The target was a bacterial ASCH domain-containing protein, and the binder was an antibody Fv set against a site made of strands, loops and a short stretch of helix.

Target sequence: MERALIIKKVWLDKIFDEGKVWEMRSSRTQITGKIGLIESGSGLILGEAELTGCSQLPIPKDKGLIKYHHIEDLDMLDKWKYAWFLSRARRFHKPIPYHHPPGAVIWVRL

Starting Fv: VH: QVQLQESGPGLVKPSQTLSLTCSFSGFSLSDPGYAYGWIRQPSGKGLEWLAHIYVSDLEDYNPSLKSRLTISKDTSKNQVSLKITSVTAADTAVYFCARFLNLLGGDGSWGQGTLVTVSS VL: DIQMTQSTSSLSASVGDRVTITCRASQSDIYRLNWYQQKPGKAVKLLIYWKSYLESGVPSRFSGSGSGTDYTLTISSLQQEDFATYFCQQSERYPLTFGQGTKLEIK

The predicted pose of the binder on its target:
Amino acid sequence: MERALIIKKVWLDKIFDEGKVWEMRSSRTQITGKIGLIESGSGLILGEAELTGCSQLPIPKDKGLIKYHHIEDLDMLDKWKYAWFLSRARRFHKPIPYHHPPGAVIWVRL
Amino acid sequence: QVQLQESGPGLVKPSQTLSLTCSFSGFSLSDPGYAYGWIRQPSGKGLEWLAHIYVSDLEDYNPSLKSRLTISKDTSKNQVSLKITSVTAADTAVYFCARFLNLLGGDGSWGQGTLVTVSS
Amino acid sequence: DIQMTQSTSSLSASVGDRVTITCRASQSDIYRLNWYQQKPGKAVKLLIYWKSYLESGVPSRFSGSGSGTDYTLTISSLQQEDFATYFCQQSERYPLTFGQGTKLEIK
């Protein structure tokens, strides 16, 4: 695991506990593979997932897709247009402390 | 311009290993928007999904066949391969490779298929 | 496993007809339901994805719908090039599964 993704608690809890598999972001990514999952502001890596890819196109404002991304307010998709696909997400038994680089908002290189 | 070409042995004897290769052109296997897979169709029968491989190298297999299947990807050659061990006559089919848009989403990019016959 | 059933194996129609092909799933909550067209000697072609989204380059006479366990592909005015076999396929849960196909033939 070379990288960890910073995610706000509300969305990270949905990834671990509620079947959220699409992490919505403003751009596509070329980073794939096993990643750590950091709760924003915690100083901790709470788990891991496989980032299998991302959507080619913006995700439409379609209520039938909410079950994948868990964003009830579809106007948020005006900014967070692309799905990053997560699979096999799991919470660690014991969270892992990490050093948070100043200014990191999306990725932390480990 | 995306083209997929299956390559296979045509004829395989029972108990041997069937090896298939899919060559892609007009597209790179490193694009994170896609996954790649194999589907087969026995004569006069329905389509059966066999396996997927993602850009991340994560693999998913049809559980009914998982013990006999190995999917692999060679990004530098733009190729995806499938092996099926211990073949029987039930493995006689047309084998298709395909590219799929996004995780579990649709994509219409399939190869034309290659017939494999398992016979003594 | 989610079984996909196309109860009609073949269907006869004339150019200009409205044609509906049906597919039933063994479970509800399938959103990622796709439709494919297969012609002999040709690559399989995606028509509809996520129940009702038309794939790029597919004519607008094709449409998809469905709810619960029942899904349909509709061709609003059949053309000569539409005679083919049509499959539904779900990608909601592994293993991915296909319907048996419905062959659309010239009446």

The heavy chain covered one side of the site, where target strand residues E50, T52, C54 and F85 lay among loop residues Q30, T32, Q56 and R88. The light chain covered the other, around target W22, P60, D62 and the helical L65, K67 and Y68. Binder residues are marked heavy or light, and numbering runs sequentially along each chain, not by an antibody scheme. All structures and binding effects described here were computed, and however reasonable they look, none was measured.

Round 1 made the replacement heavy P32V in the starting design, and predicted binding improved. The CDR-H1 proline had rested against target Q30, G53 and C54, with a backbone hydrogen bond to C54. Valine lay against target Q30 and T32 and bonded through its backbone to Q56. Nearby, heavy V55 reached target T32 and heavy N102 bonded to target T52, while heavy D31 lost its links to target R28 and Q56. Removing the proline ring may have let the loop settle more comfortably. This variant became the current lead.

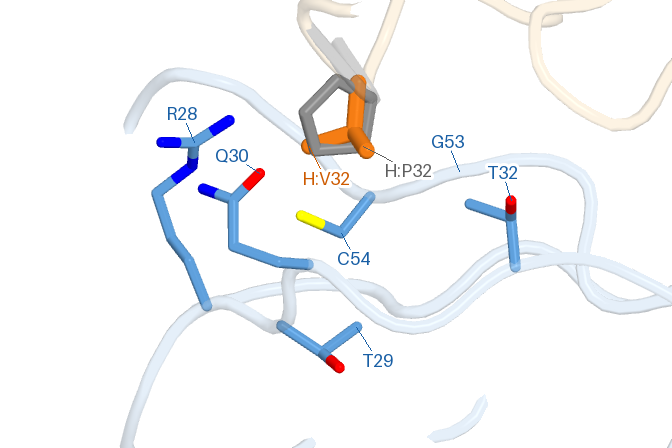
Heavy P32V beside target R28, Q30, T32 and C54, with the old side chain in gray, the new one in orange and target residues in blue. In every panel, a dashed line is a polar contact in that particular model; a bond that most other predictions lack is treated as absent in the text.

In round 2, heavy S56Y sharply reduced predicted binding. The CDR-H2 serine had touched target T32 and hydrogen-bonded to E50. Tyrosine spread across target T32, G33 and T52 but gave up that bond, and heavy N102 lost its bond to the target T52 backbone. The wider contact apparently did not repay the lost polar interactions.

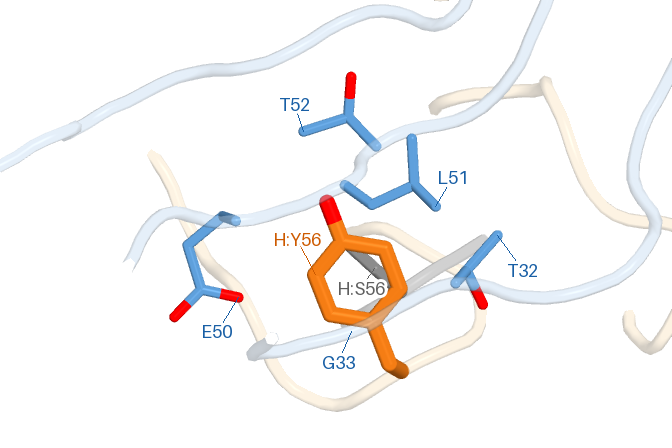
Heavy S56Y with target T32, G33, E50 and T52.

Round 3 tried heavy Y34Q, which reduced predicted binding. The CDR-H1 tyrosine had lain against target Q56, whereas glutamine only grazed it, and the bond from heavy N102 to the target T52 backbone was again lost. A flexible amide was probably a poor substitute for the broad face of a ring.

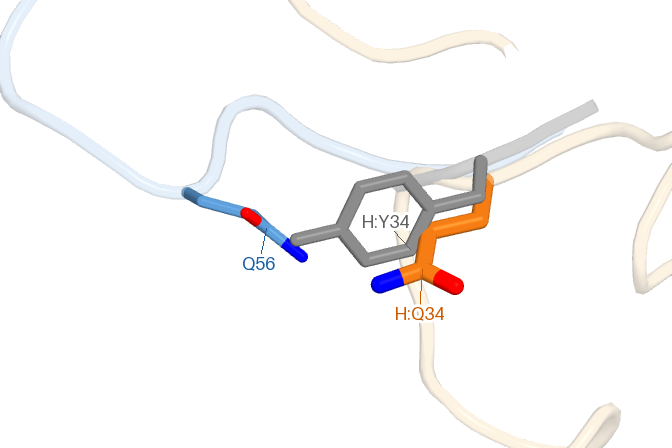
Heavy Y34Q next to target Q56.

With heavy L58Y/light E92Y in round 4, predicted binding was greatly reduced. In the current lead, heavy L58 in CDR-H2 sat against target E50 and R88, while light E92 in CDR-L3 formed a salt bridge with target K67 and a hydrogen bond with Y68. The variant could not be placed reliably on the target. Lost charge pairing and added bulk were both possible causes, but neither replacement was tested alone.

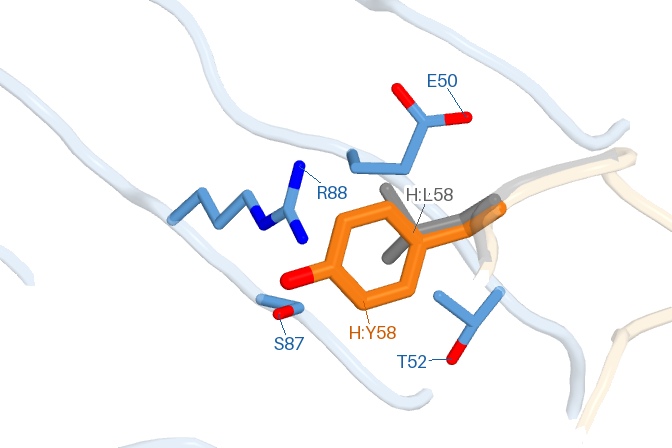
Heavy L58Y, laid onto the earlier design's pose, near target E50, T52, S87 and R88.

Round 5 combined heavy L104I/light R32Y, and predicted binding fell steeply. Heavy L104 in CDR-H3 had contacted target W22 and F85, and light R32 in CDR-L1 had both leaned on and hydrogen-bonded to target Y68. No dependable binding arrangement emerged, so there were no new contacts to explain the result.

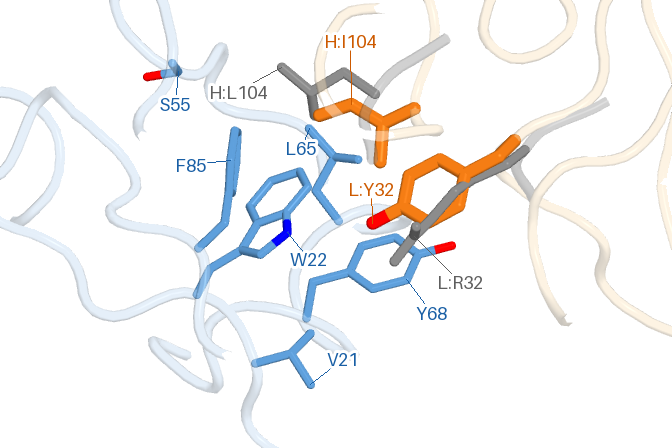
Heavy L104I/light R32Y, superimposed on the earlier design's pose, with target W22, L65, Y68 and F85.

Heavy S56T, in round 6, strongly reduced predicted binding. Threonine kept the contact with target T32 and added T52, but despite retaining a hydroxyl it made no hydrogen bond to target E50. Together with the tyrosine result, this suggested that even an extra methyl group disturbed the way serine fitted here.

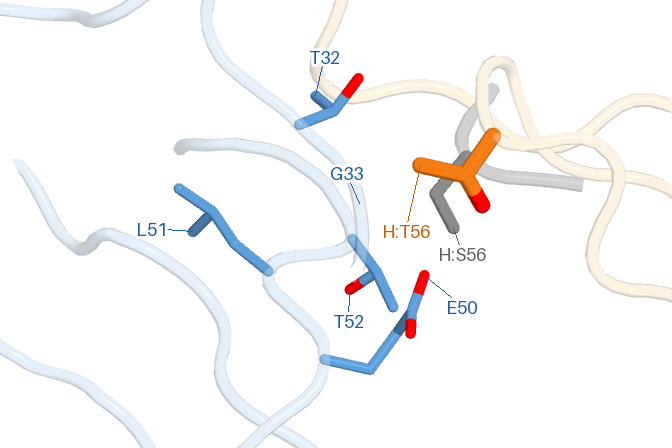
Heavy S56T among target T32, G33, E50 and T52.

Round 7 introduced heavy Y54N/light Y31Q and left predicted binding much reduced. Heavy Y54 in CDR-H2 had covered target T52. Light Y31 in CDR-L1 had hydrogen-bonded to target D62 while lying along G64, L65 and Y68. With amides in place of both rings, the model found no trustworthy placement. Loss of aromatic surface was a likely cause, though the share of each position was unknown.

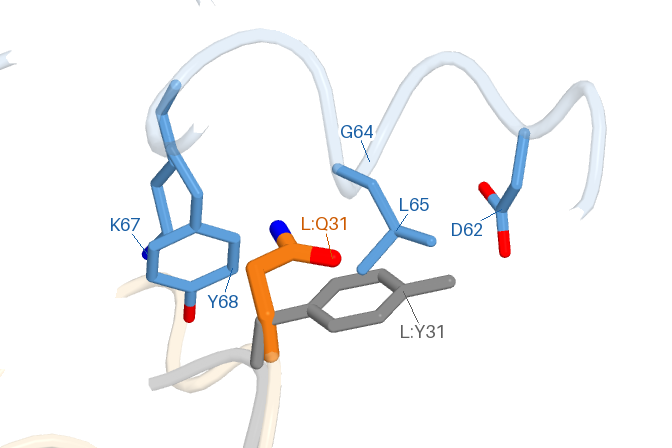
Light Y31Q, laid onto the earlier design's pose, beside target D62, G64, L65 and Y68.

In round 8, heavy Y54E/L104F reduced predicted binding by a wide margin. Glutamate still touched target T52, and phenylalanine met target W22 and F85 just as leucine had, so the contacts did not explain the drop. A new negative charge in the region of target E50, or crowding by the larger ring, might have contributed.

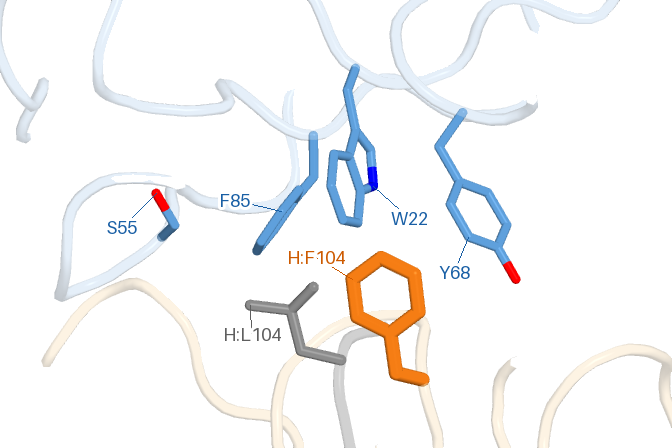
Heavy L104F with target W22, S55, Y68 and F85.

Round 9 tested light R32Y alone, and predicted binding was severely reduced. Where arginine had packed against and bonded to target Y68, the tyrosine variant gave no reliable complex. This replacement was therefore enough to produce a loss like that of round 5, which left the effect of heavy L104I unresolved.

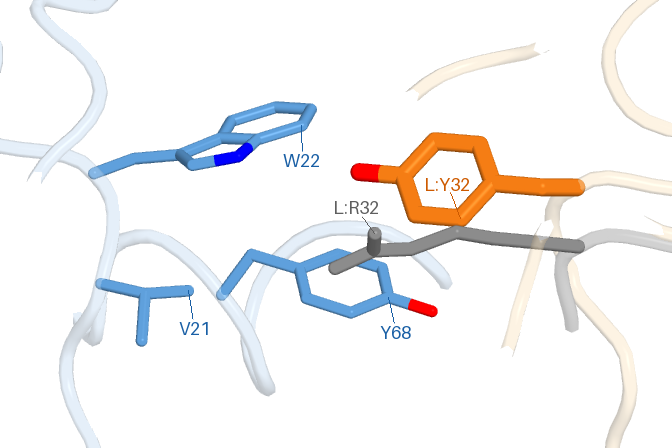
Light R32Y near target V21, W22 and Y68.

After heavy V32L in round 10, predicted binding was essentially unchanged. Leucine kept the contact with target Q30, exchanged T32 for C54 and lacked valine's backbone bond to Q56. The position seemed to accept either aliphatic side chain, and the current lead kept valine.

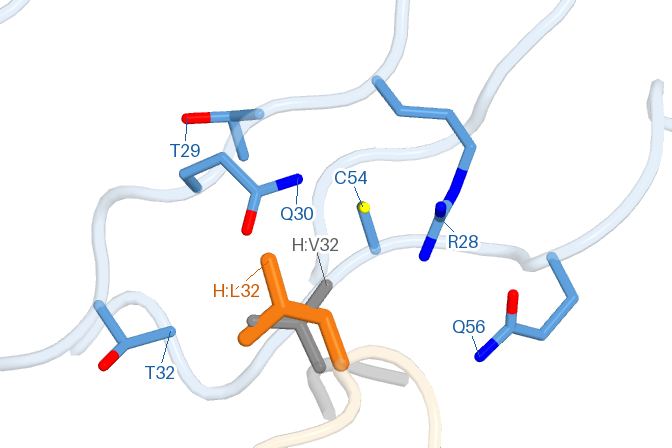
Heavy V32L beside target Q30, T32, C54 and Q56.

Round 11 brought heavy N102L, and predicted binding improved greatly. The CDR-H3 asparagine had hydrogen-bonded to the side chain and backbone of target T52 and touched F85. Leucine kept only the contact with F85, while neighbouring heavy L103 gained one with target S55. Light R32 lost its bond to target Y68, and light W50 its contact with target W22. A plausible reading was that a hydrophobic side chain suited the F85 ring better than an amide, which must shed water to form its bonds. The replacement joined heavy P32V in the current lead.

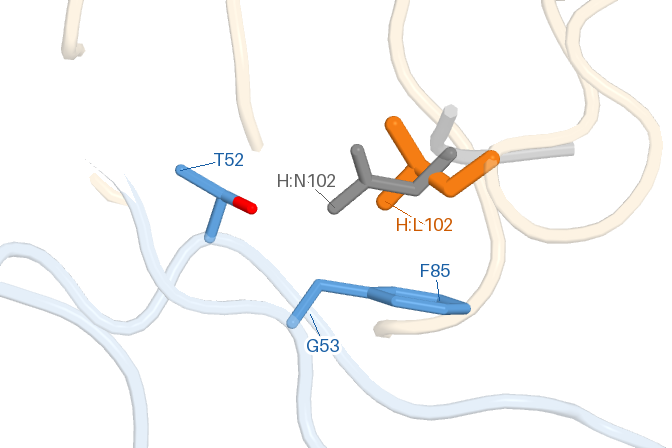
Heavy N102L with target T52, G53 and F85.

Light R32F followed in round 12 and markedly reduced predicted binding. Arginine had by then touched only target Y68, whereas phenylalanine reached W22 and L65 too. However, light W50 lost its contact with target L65, light Y53 its hydrogen bond to target D62, and heavy L103 its contact with target S55. The ring may have made room for itself at its neighbours' expense.

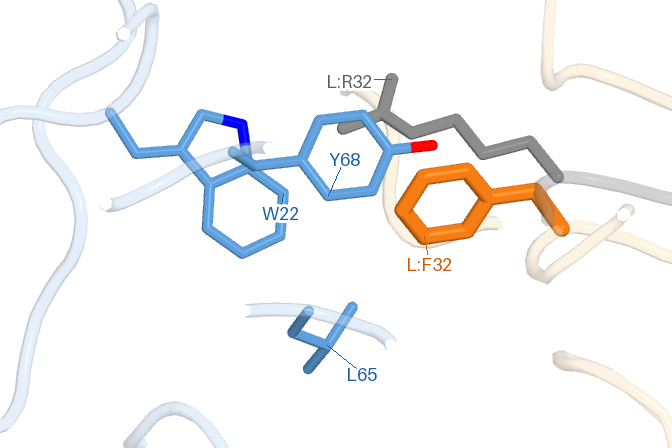
Light R32F among target W22, L65 and Y68.

In round 13, heavy D31N caused a large reduction in predicted binding. In the current lead, this CDR-H1 aspartate had recovered its hydrogen bond to target Q56, but asparagine held no lasting contact with the target. Because the side chains are close in size, the result pointed to a need for the carboxylate, a stronger hydrogen-bond acceptor that might also be attracted by nearby target R28.

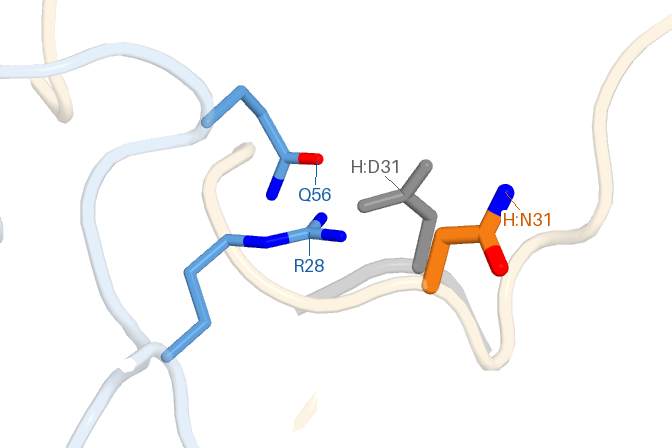
Heavy D31N near target R28 and Q56.

Round 14 paired heavy D31N/light R32F, and predicted binding was again far below that of the current lead. Asparagine remained disengaged, and phenylalanine again met target W22, L65 and Y68. Heavy L104 gained contact with target W22 and F85, but heavy S56 and L58 drew away from target T32 and E50, respectively. Neither replacement rescued the other.

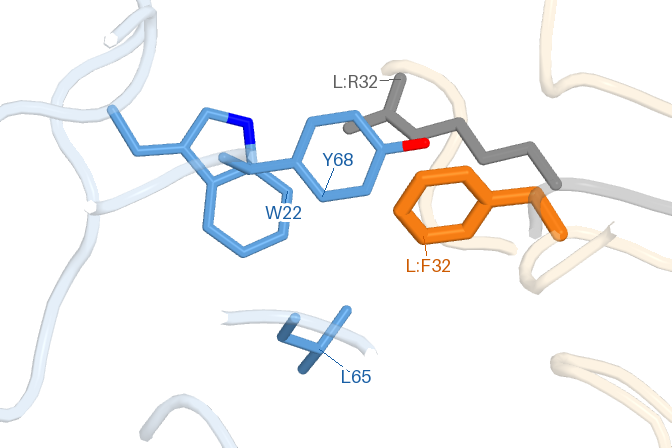
Light R32F in the paired variant, with target W22, L65 and Y68.

Heavy E59T/D60E, in round 15, reduced predicted binding substantially. In CDR-H2, heavy position 59 only brushed target R88 before and after, and glutamate at heavy position 60 preserved the salt bridge to it. Heavy L103 lost target S55, but other contacts appeared, including a hydrogen bond from light R32 to target Y68. The contacts offered no clear explanation, and neither replacement could be singled out.

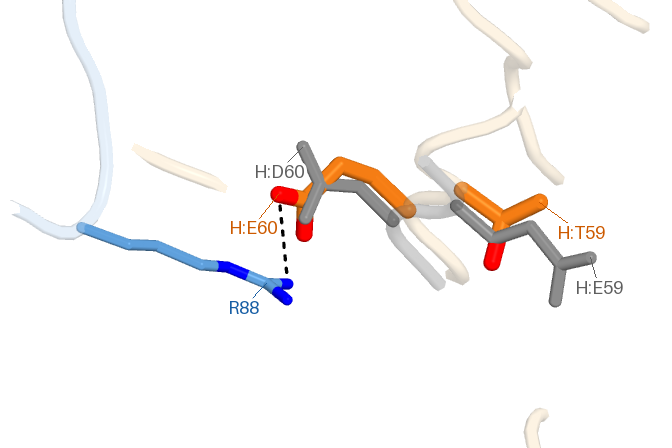
Heavy E59T/D60E beside target R88.

Round 16 made heavy L101Q/light R32L, which improved predicted binding. Heavy position 101 in CDR-H3 had no persistent target contact as either leucine or glutamine. Light L32 lay against target Y68 as arginine had, and light D29 gained a salt bridge with target K67. Removing a positive charge may have favored that pairing without introducing a bulky ring, while glutamine may have suited a position not buried against the target. The gain could not be assigned to either alone, and both were carried into the current lead.

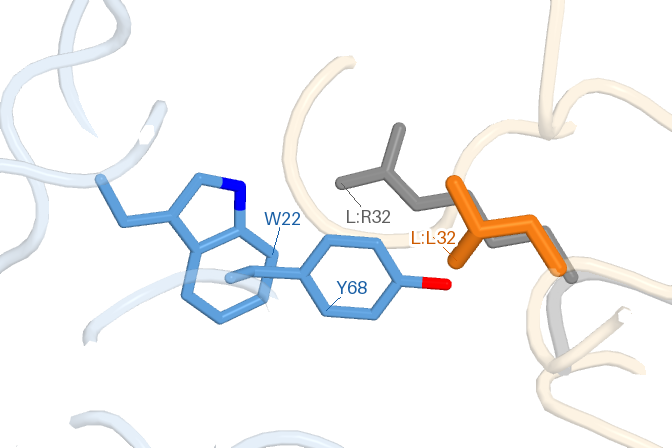
Light R32L with target W22 and Y68.

In round 17, heavy Y34T/L58D sharply reduced predicted binding. Heavy Y34 had been both packed against and hydrogen-bonded to target Q56, which threonine scarcely reached. The backbone bond between heavy V32 and target C54, present in the current lead, also disappeared. Aspartate at heavy position 58 made a salt bridge with target R88 and a hydrogen bond with S87, but put its charge close to target E50, where leucine had been neutral. Repulsion, the missing ring or both could have outweighed the new bonds.

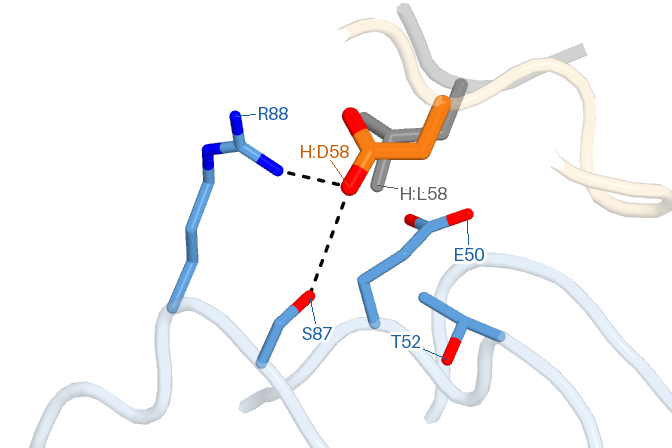
Heavy L58D among target E50, T52, S87 and R88.

Round 18 tried heavy Y34R, and predicted binding was greatly reduced. Arginine made only glancing contact with target Q56, heavy V32 again lost its backbone bond to target C54, and heavy L103 left target S55. Like glutamine and threonine, it did not reproduce tyrosine's hold on Q56, which suggested that the flat ring mattered more than length or polarity.

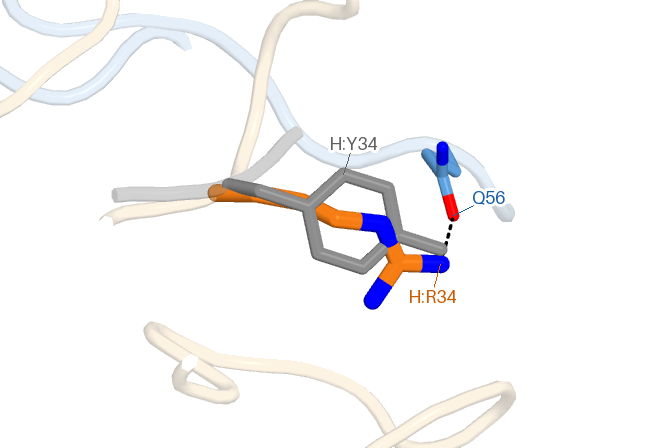
Heavy Y34R next to target Q56.

The best design overall was that of round 16, carrying heavy P32V/L101Q/N102L and light R32L. Its predicted binding was greatly improved over the start, and its interface was modelled with confidence.

Final Fv: VH: QVQLQESGPGLVKPSQTLSLTCSFSGFSLSDVGYAYGWIRQPSGKGLEWLAHIYVSDLEDYNPSLKSRLTISKDTSKNQVSLKITSVTAADTAVYFCARFQLLLGGDGSWGQGTLVTVSS VL: DIQMTQSTSSLSASVGDRVTITCRASQSDIYLLNWYQQKPGKAVKLLIYWKSYLESGVPSRFSGSGSGTDYTLTISSLQQEDFATYFCQQSERYPLTFGQGTKLEIK

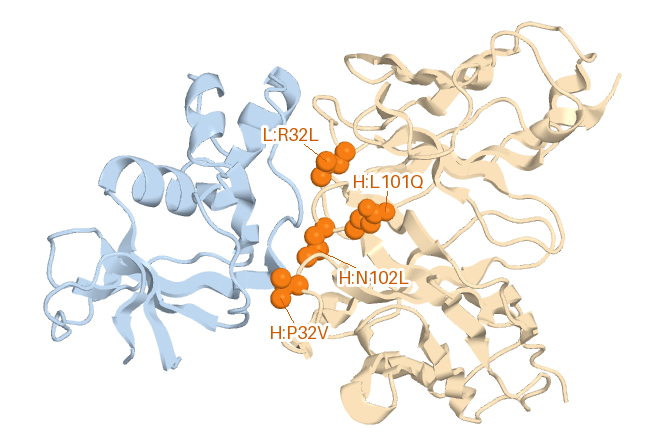
The whole final complex, with the target in pale blue, the binder in pale orange and the side chains that differ from the start as orange spheres.

On the heavy side, the predictions favored hydrophobic cover for target F85. Leucine at heavy 102 gave the clearest gain from a single replacement, and heavy L103 beside it spanned target W22, S55 and F85. Target Q56 was best served by aspartate at heavy 31 and tyrosine at heavy 34, with valine or leucine at heavy 32 against target Q30. In CDR-H2, the favored arrangement had a small serine at heavy 56, although its bond to target E50 was absent from the final model. It also kept tyrosine at heavy 54 on target T52, neutral leucine at heavy 58 against target E50 and R88, and aspartate at heavy 60 paired with R88. Those last three were changed only in pairs, so their individual requirements were less certain.

On the light side, the predictions favored a design with light D29 and E92 offering acidic partners to target K67, light Y31 and Y53 bonding to target D62, and light W50 covering target P60 and L65, though none of these was tested alone. Leucine at light 32, introduced together with heavy Q101, supplied a neutral, non-aromatic contact with target Y68. The replacements to avoid, by these predictions, were aromatic rings at light 32, larger side chains at heavy 56, and any loss of the charge at heavy 31 or the ring at heavy 34. Extra contacts were not in themselves a sign of better predicted binding, especially when neighbouring residues gave up theirs.